Client: The target is a MIP18 family-like domain-containing protein from Verrucomicrobiota: MAQNSSASSKRDINAVLAAHDKELLAIPDVVGVSVGVLEDGRTACLKVMLARKNPETERKIPNLLEGYPVVVELTGEIRPMSP

The starting design is a 65-residue minibinder: SKKRVEVSLDLPLEALTSPTVTVEISVNVDGRTYSQTVTLFRKDLDIDEKKGIARARFILLVEVD

Computed backbone of the complex, before any changes:
Amino acid sequence: MAQNSSASSKRDINAVLAAHDKELLAIPDVVGVSVGVLEDGRTACLKVMLARKNPETERKIPNLLEGYPVVVELTGEIRPMSP
Amino acid sequence: SKKRVEVSLDLPLEALTSPTVTVEISVNVDGRTYSQTVTLFRKDLDIDEKKGIARARFILLVEVD
Repeated sequence: MAQNSSASSKRDINAVLAAHDKELLAIPDVVGVSVGVLEDGRTACLKVMLARKNPETERKIPNLLEGYPVVVELTGEIRPMSP
Repeated sequence: SKKRVEVSLDLPLEALTSPTVTVEISVNVDGRTYSQTVTLFRKDLDIDEKKGIARARFILLVEVD
């Protein structure tokens, strides 16, 4: 029996995030990662959150992971709150 | 050292009056509170109209002492 495997189908984006989150978070200035959607409102993407704009960091971030676009977003640093 | 923190956020749909919404996220790690302001885009949220909420999920890297 032939299994019609959709080999062009991508792994679920949440699984892709989980598989790559540690490597992305290891890049300097990366403070977070999440799932998002491109400007067309339909294309799922991975979002990499940066503490600051840094060309060296941006070069280390892949443009694509398992077929999903990777988008960079400037969010700032996480700081402790003193009560 | 750095700690990986998964964050889930629910927003009421009434808060989504523009294409973006800015939220302050606070996480507690080992008794210490860390905060970050995040700008969320409506298009990135998981909308549940039946429950009247929008969900966002993040994995944050928090520098702890």

Where do they meet?

Consultant: Binder strand 5 forms backbone hydrogen bonds with target V31 and V33, beside a helix carrying target L17, D21 and L25. Binder strand 3 follows the target loop around I78 to M81, and a binder loop reaches target V37 and K47. All structures and outcomes here are computed predictions, untested by experiment. Each trial is compared with the best design so far, called the reference.

Client: What does Q to L at position 36 do?

Consultant: It is expected to enhance affinity greatly, and becomes the reference. On binder strand 3, Q36 rests against target I78; leucine keeps that contact and adds target T75. A nonpolar side chain probably suits this partly greasy patch better than an amide.

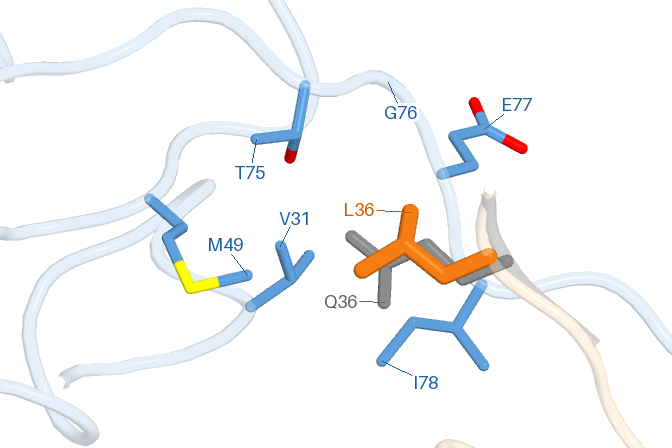
Q to L at position 36, with the old side chain gray, the new one orange, and target residues, including T75 and I78, blue. Dashes in these pictures mark polar contacts in a single prediction; only those that persist from model to model count as bonds in the text.

Client: And F to H at position 41 with F to T at position 58?

Consultant: That pair ranks far lower. Binder position 41 only grazes target K47 and E73 with either residue. On strand 5, T58 still meets target S34 and M49, but probably covers them less fully than the phenyl ring. The trial does not separate the two changes.

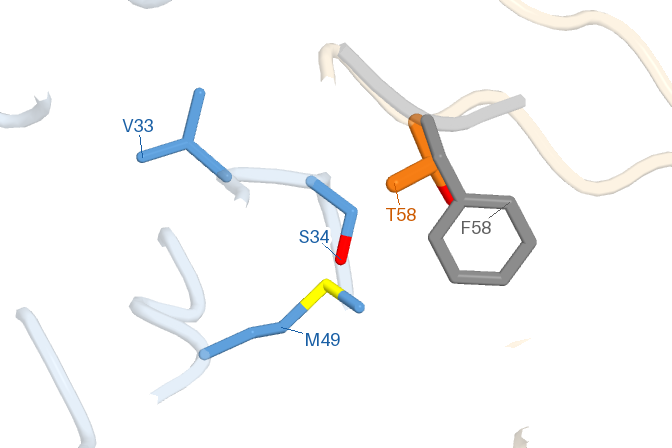
F to T at position 58, beside target V33, S34 and M49.

Client: How about K to M at position 43?

Consultant: It is expected to reduce affinity. In the binder loop, K43 hydrogen-bonds to the backbone of target V37 and lies against V37 and L38. Methionine, whose side chain cannot donate that bond, touches target E39 instead.

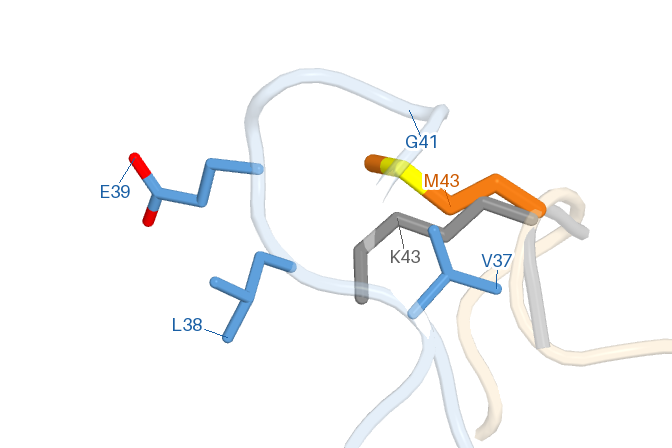
K to M at position 43, with target V37, L38 and E39.

Client: What about S to F at position 35, R to T at position 57 and I to F at position 59?

Consultant: Together they rank much lower. Binder F59 keeps the isoleucine's contacts and adds target A18, while position 57 stays marginal. On strand 3, the backbone bond from position 35 moves from target R79 to M81, and neighbouring binder residues lose packing against target T75, R79 and M81. That disturbance may be the cost, though no change is isolated.

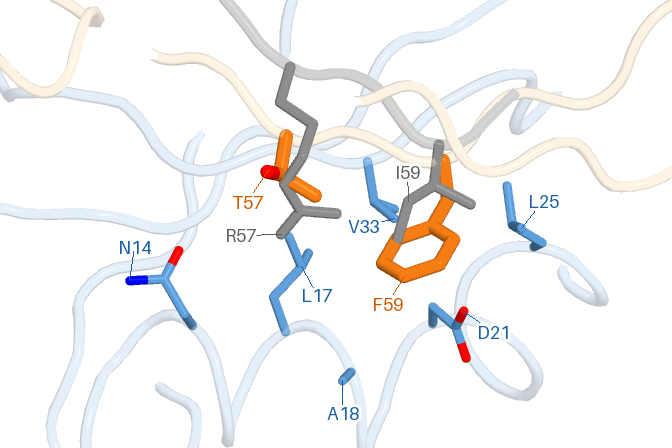
I to F at position 59 and R to T at position 57, near target L17, A18, D21 and V33.

Client: What happens with L to V at position 36?

Consultant: This is expected to reduce affinity sharply. Valine retains target I78 but loses T75. Being nonpolar is apparently not enough, and leucine's extra reach seems to matter.

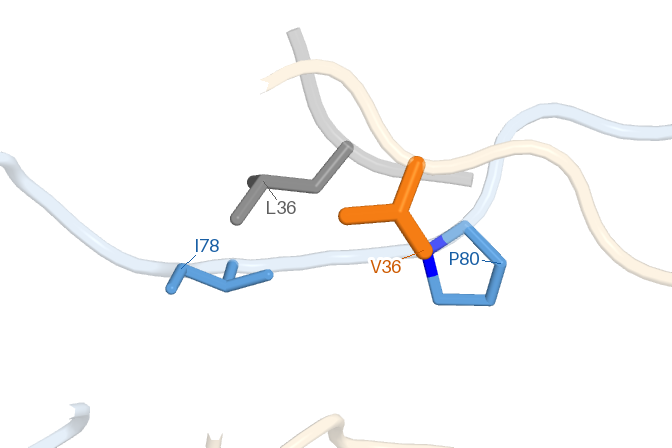
L to V at position 36 near target I78 and P80, with the old binder laid onto the new pose.

Client: And S to D at position 35 with D to S at position 44?

Consultant: The variant ranks far lower, and its placement is too uncertain to read contacts from. In the reference, binder S35 pairs with the backbone of target R79, while binder D44 bonds to the backbone of target V37 and forms a salt bridge with target K47. Serine cannot supply that charge, but either change could be responsible.

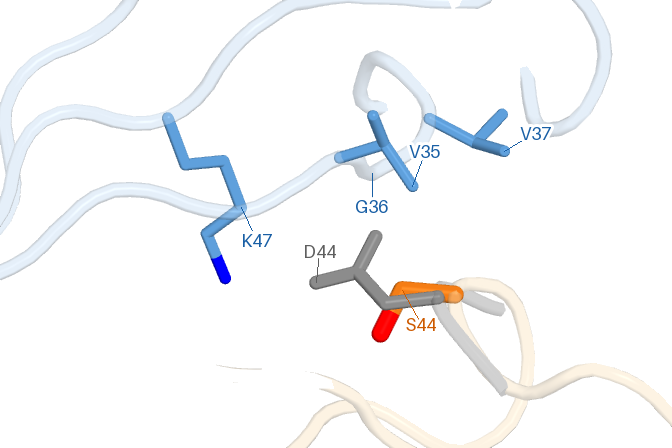
D to S at position 44, laid onto the earlier design's pose beside target G36, V37 and K47.

Client: How do R to D at position 57 and D to N at position 65 fare?

Consultant: They rank higher, and both enter the reference. Binder R57 skims target N14, L17 and S34, and D57 skims only S34. Position 65 has no lasting target contact either way, so the contacts do not explain the gain.

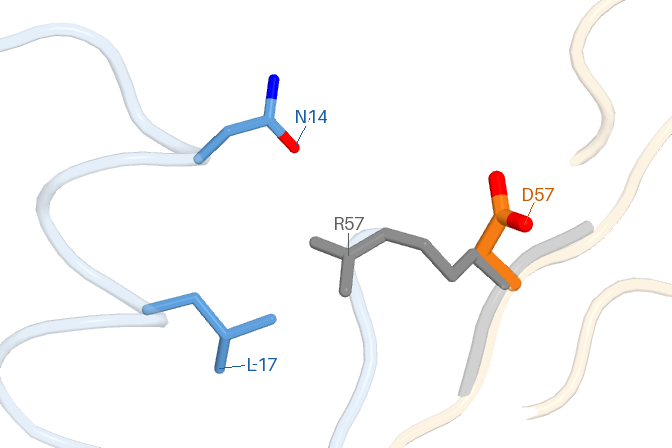
R to D at position 57, with target N14 and L17.

Client: What does L to I at position 60 do?

Consultant: It is expected to reduce affinity greatly. On strand 5, L60 spans target M49 and I78, whereas isoleucine reaches only I78. Binder L36 also loses target T75. Branching closer to the backbone probably fits this spot poorly, despite the unchanged size.

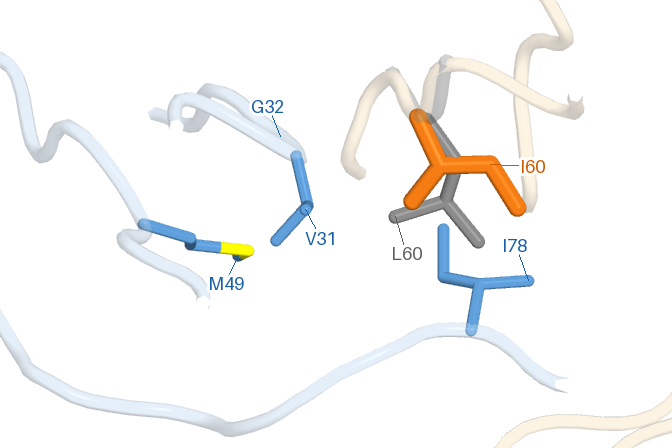
L to I at position 60, with target M49 and I78.

Client: What about E to L at position 24, R to E at position 32 and S to F at position 35?

Consultant: This set ranks lower. Binder position 24 hardly reaches target M81 in either form, and E32 gives up the arginine's contact with target P80. F35 again shifts its backbone bond from target R79 to M81, and binder T33 loses its hold on M81. The recurrence casts suspicion on F35, although both trials include other changes.

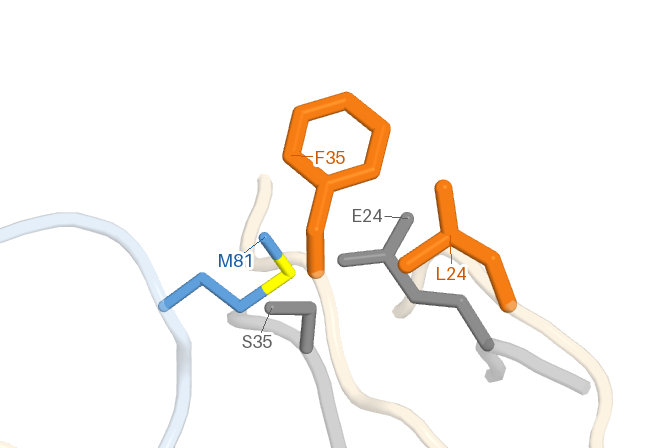
S to F at position 35 and E to L at position 24 near target M81, with the old binder laid onto the new pose.

Client: And R to Q at position 4?

Consultant: The design ranks much lower. On strand 1, R4 forms a salt bridge with target D21. Glutamine hydrogen-bonds to D21 and touches target L25, but these neutral contacts apparently cannot replace the charge pairing.

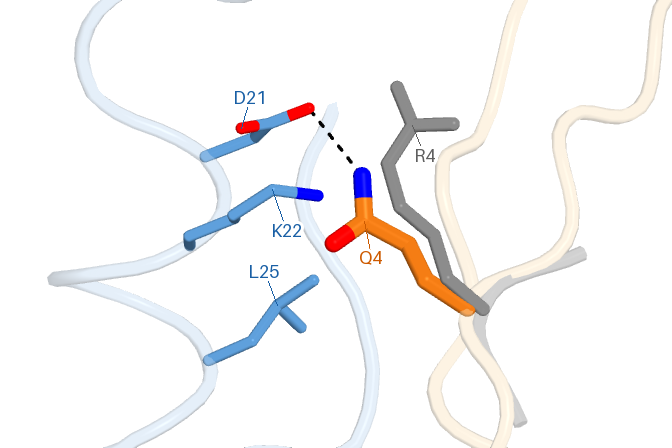
R to Q at position 4, facing target D21, K22 and L25.

Client: How does K to T at position 43 compare?

Consultant: It is expected to reduce affinity. Threonine sits against target V37 and G41, without the lysine's bond to the V37 backbone or its contact with target L38. As with methionine, the missing bond is a plausible cause; threonine has a donor but is probably too short.

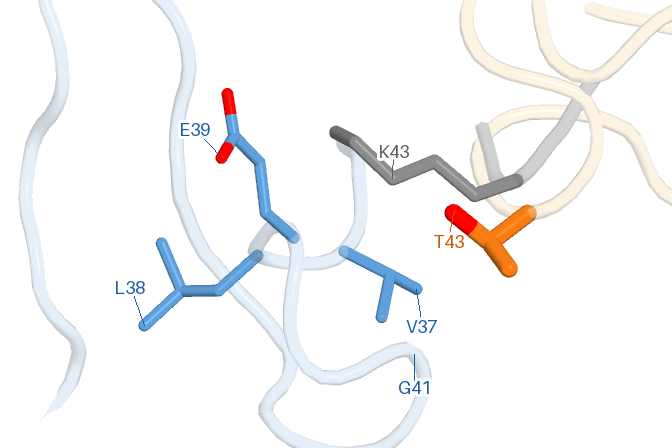
K to T at position 43, with target V37, L38 and G41.

Client: What of F to L at position 58 with L to F at position 61?

Consultant: The pair ranks lower. Binder F61 keeps target L25 and the backbone bond to V31, and spreads over target L24 and V30 through V33. However, binder L58 loses target M49 and only brushes V33 and S34, while binder I59 loses target D21. Those losses may outweigh the broader packing, or F61 may itself fit poorly.

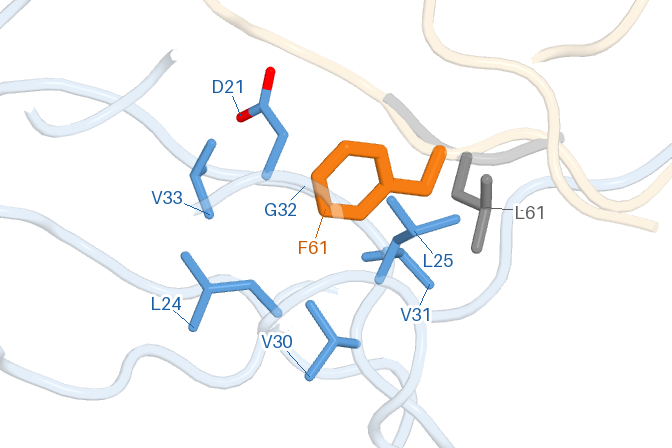
L to F at position 61, among target L24, L25 and V30 through V33.

Client: What about F to P at position 41, K to R at position 43 and E to P at position 63?

Consultant: They are expected to enhance affinity, and all three join the reference. Binder R43 bonds to the backbones of target L38 as well as V37, and lies along V37 through E39, as suits its broad, donor-rich tip. Binder P63 meets target I78, where E63 has no stable contact, though binder V62 lets go of I78. Position 41 stays peripheral. The credit cannot be divided among them.

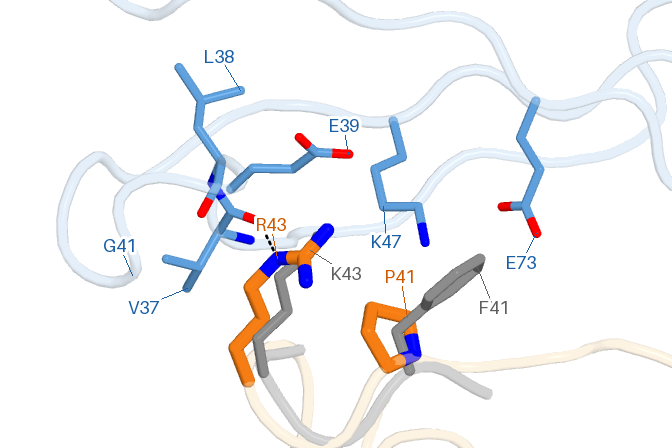
K to R at position 43 and F to P at position 41, with target V37, L38, E39 and K47.

Client: And I to V at position 59?

Consultant: It ranks about level, so the reference keeps I59. Valine retains the backbone bond and packing with target V33 but loses target L17 and D21, suggesting that those helix contacts add little here.

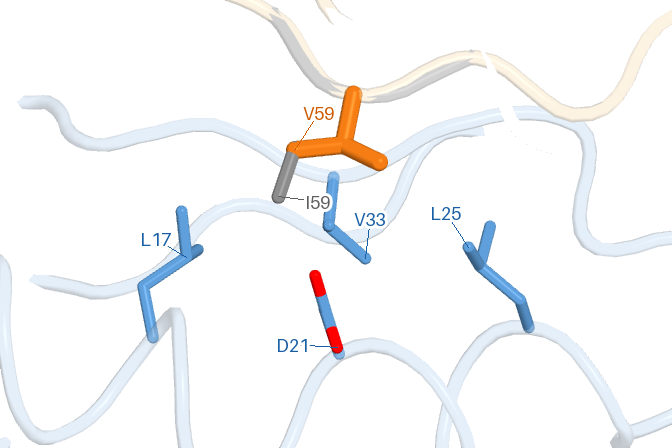
I to V at position 59, beside target L17, D21 and V33.

Client: How about L to Y at position 36, F to D at position 58 and P to A at position 63?

Consultant: That combination ranks far lower, with no reliable binding arrangement. In the reference, these positions cover target T75, I78, S34 and M49. Tyrosine may crowd the target loop, and aspartate would put a charge beside nonpolar M49, but both explanations are conjecture.

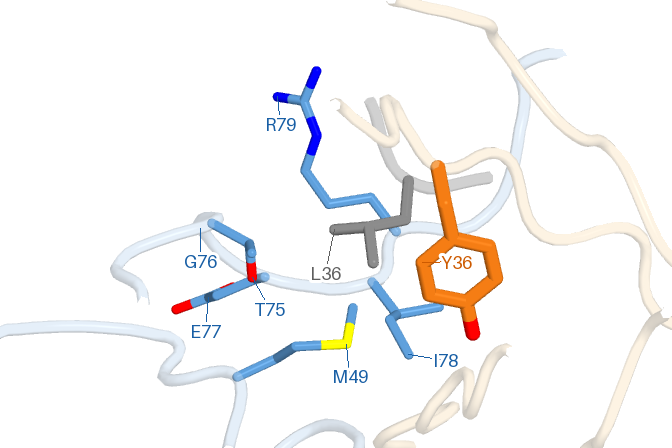
L to Y at position 36, laid onto the earlier design's pose near target M49, T75 and I78.

Client: What does R to K at position 4 do?

Consultant: Predicted affinity is essentially unchanged, and R4 stays. Both residues form a salt bridge with target D21 and touch target L25. Set beside the glutamine result, this points to positive charge as the important feature.

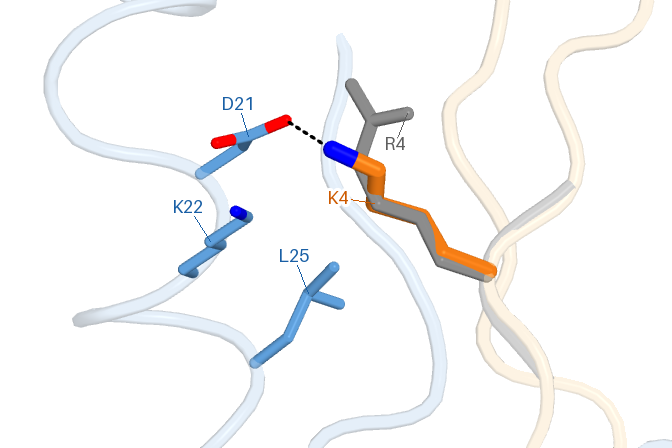
R to K at position 4, facing target D21, K22 and L25.

Client: Which design is best overall?

Consultant: The one carrying L36, P41, R43, D57, P63 and N65. It ranks far higher than the start, with a confidently predicted interface. Its sequence is: SKKRVEVSLDLPLEALTSPTVTVEISVNVDGRTYSLTVTLPRRDLDIDEKKGIARADFILLVPVN

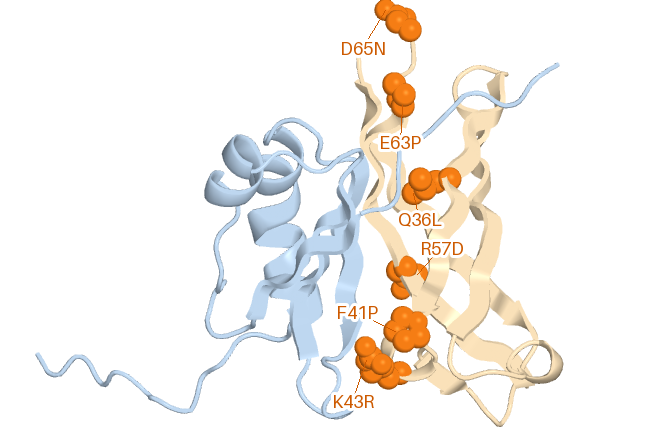
The final complex, with the target pale blue, the binder pale orange, and side chains that differ from the start as orange spheres.

Client: So what does this target want from a binder?

Consultant: The predictions favor backbone pairing along both binder strands: positions 59 and 61 with target V33 and V31, and positions 33 and 35 with target M81 and R79. They also favor closely fitted nonpolar side chains, with leucine at 36 reaching target T75 and I78, leucine at 60 against I78, and probably phenylalanine at 58 over target S34 and M49. Position 59 accepts isoleucine or valine.

Among polar contacts, they favor arginine or lysine at binder position 4, opposite target D21, and a long hydrogen-bond donor at 43 for the backbone around target V37. The best design also keeps binder D44 paired with target K47, though that contribution is not isolated.

They argue against valine at 36, isoleucine at 60, glutamine at 4, and methionine or threonine at 43. Replacing binder S35 or shrinking F58 also looks unfavorable, with less certainty because those changes always come with others.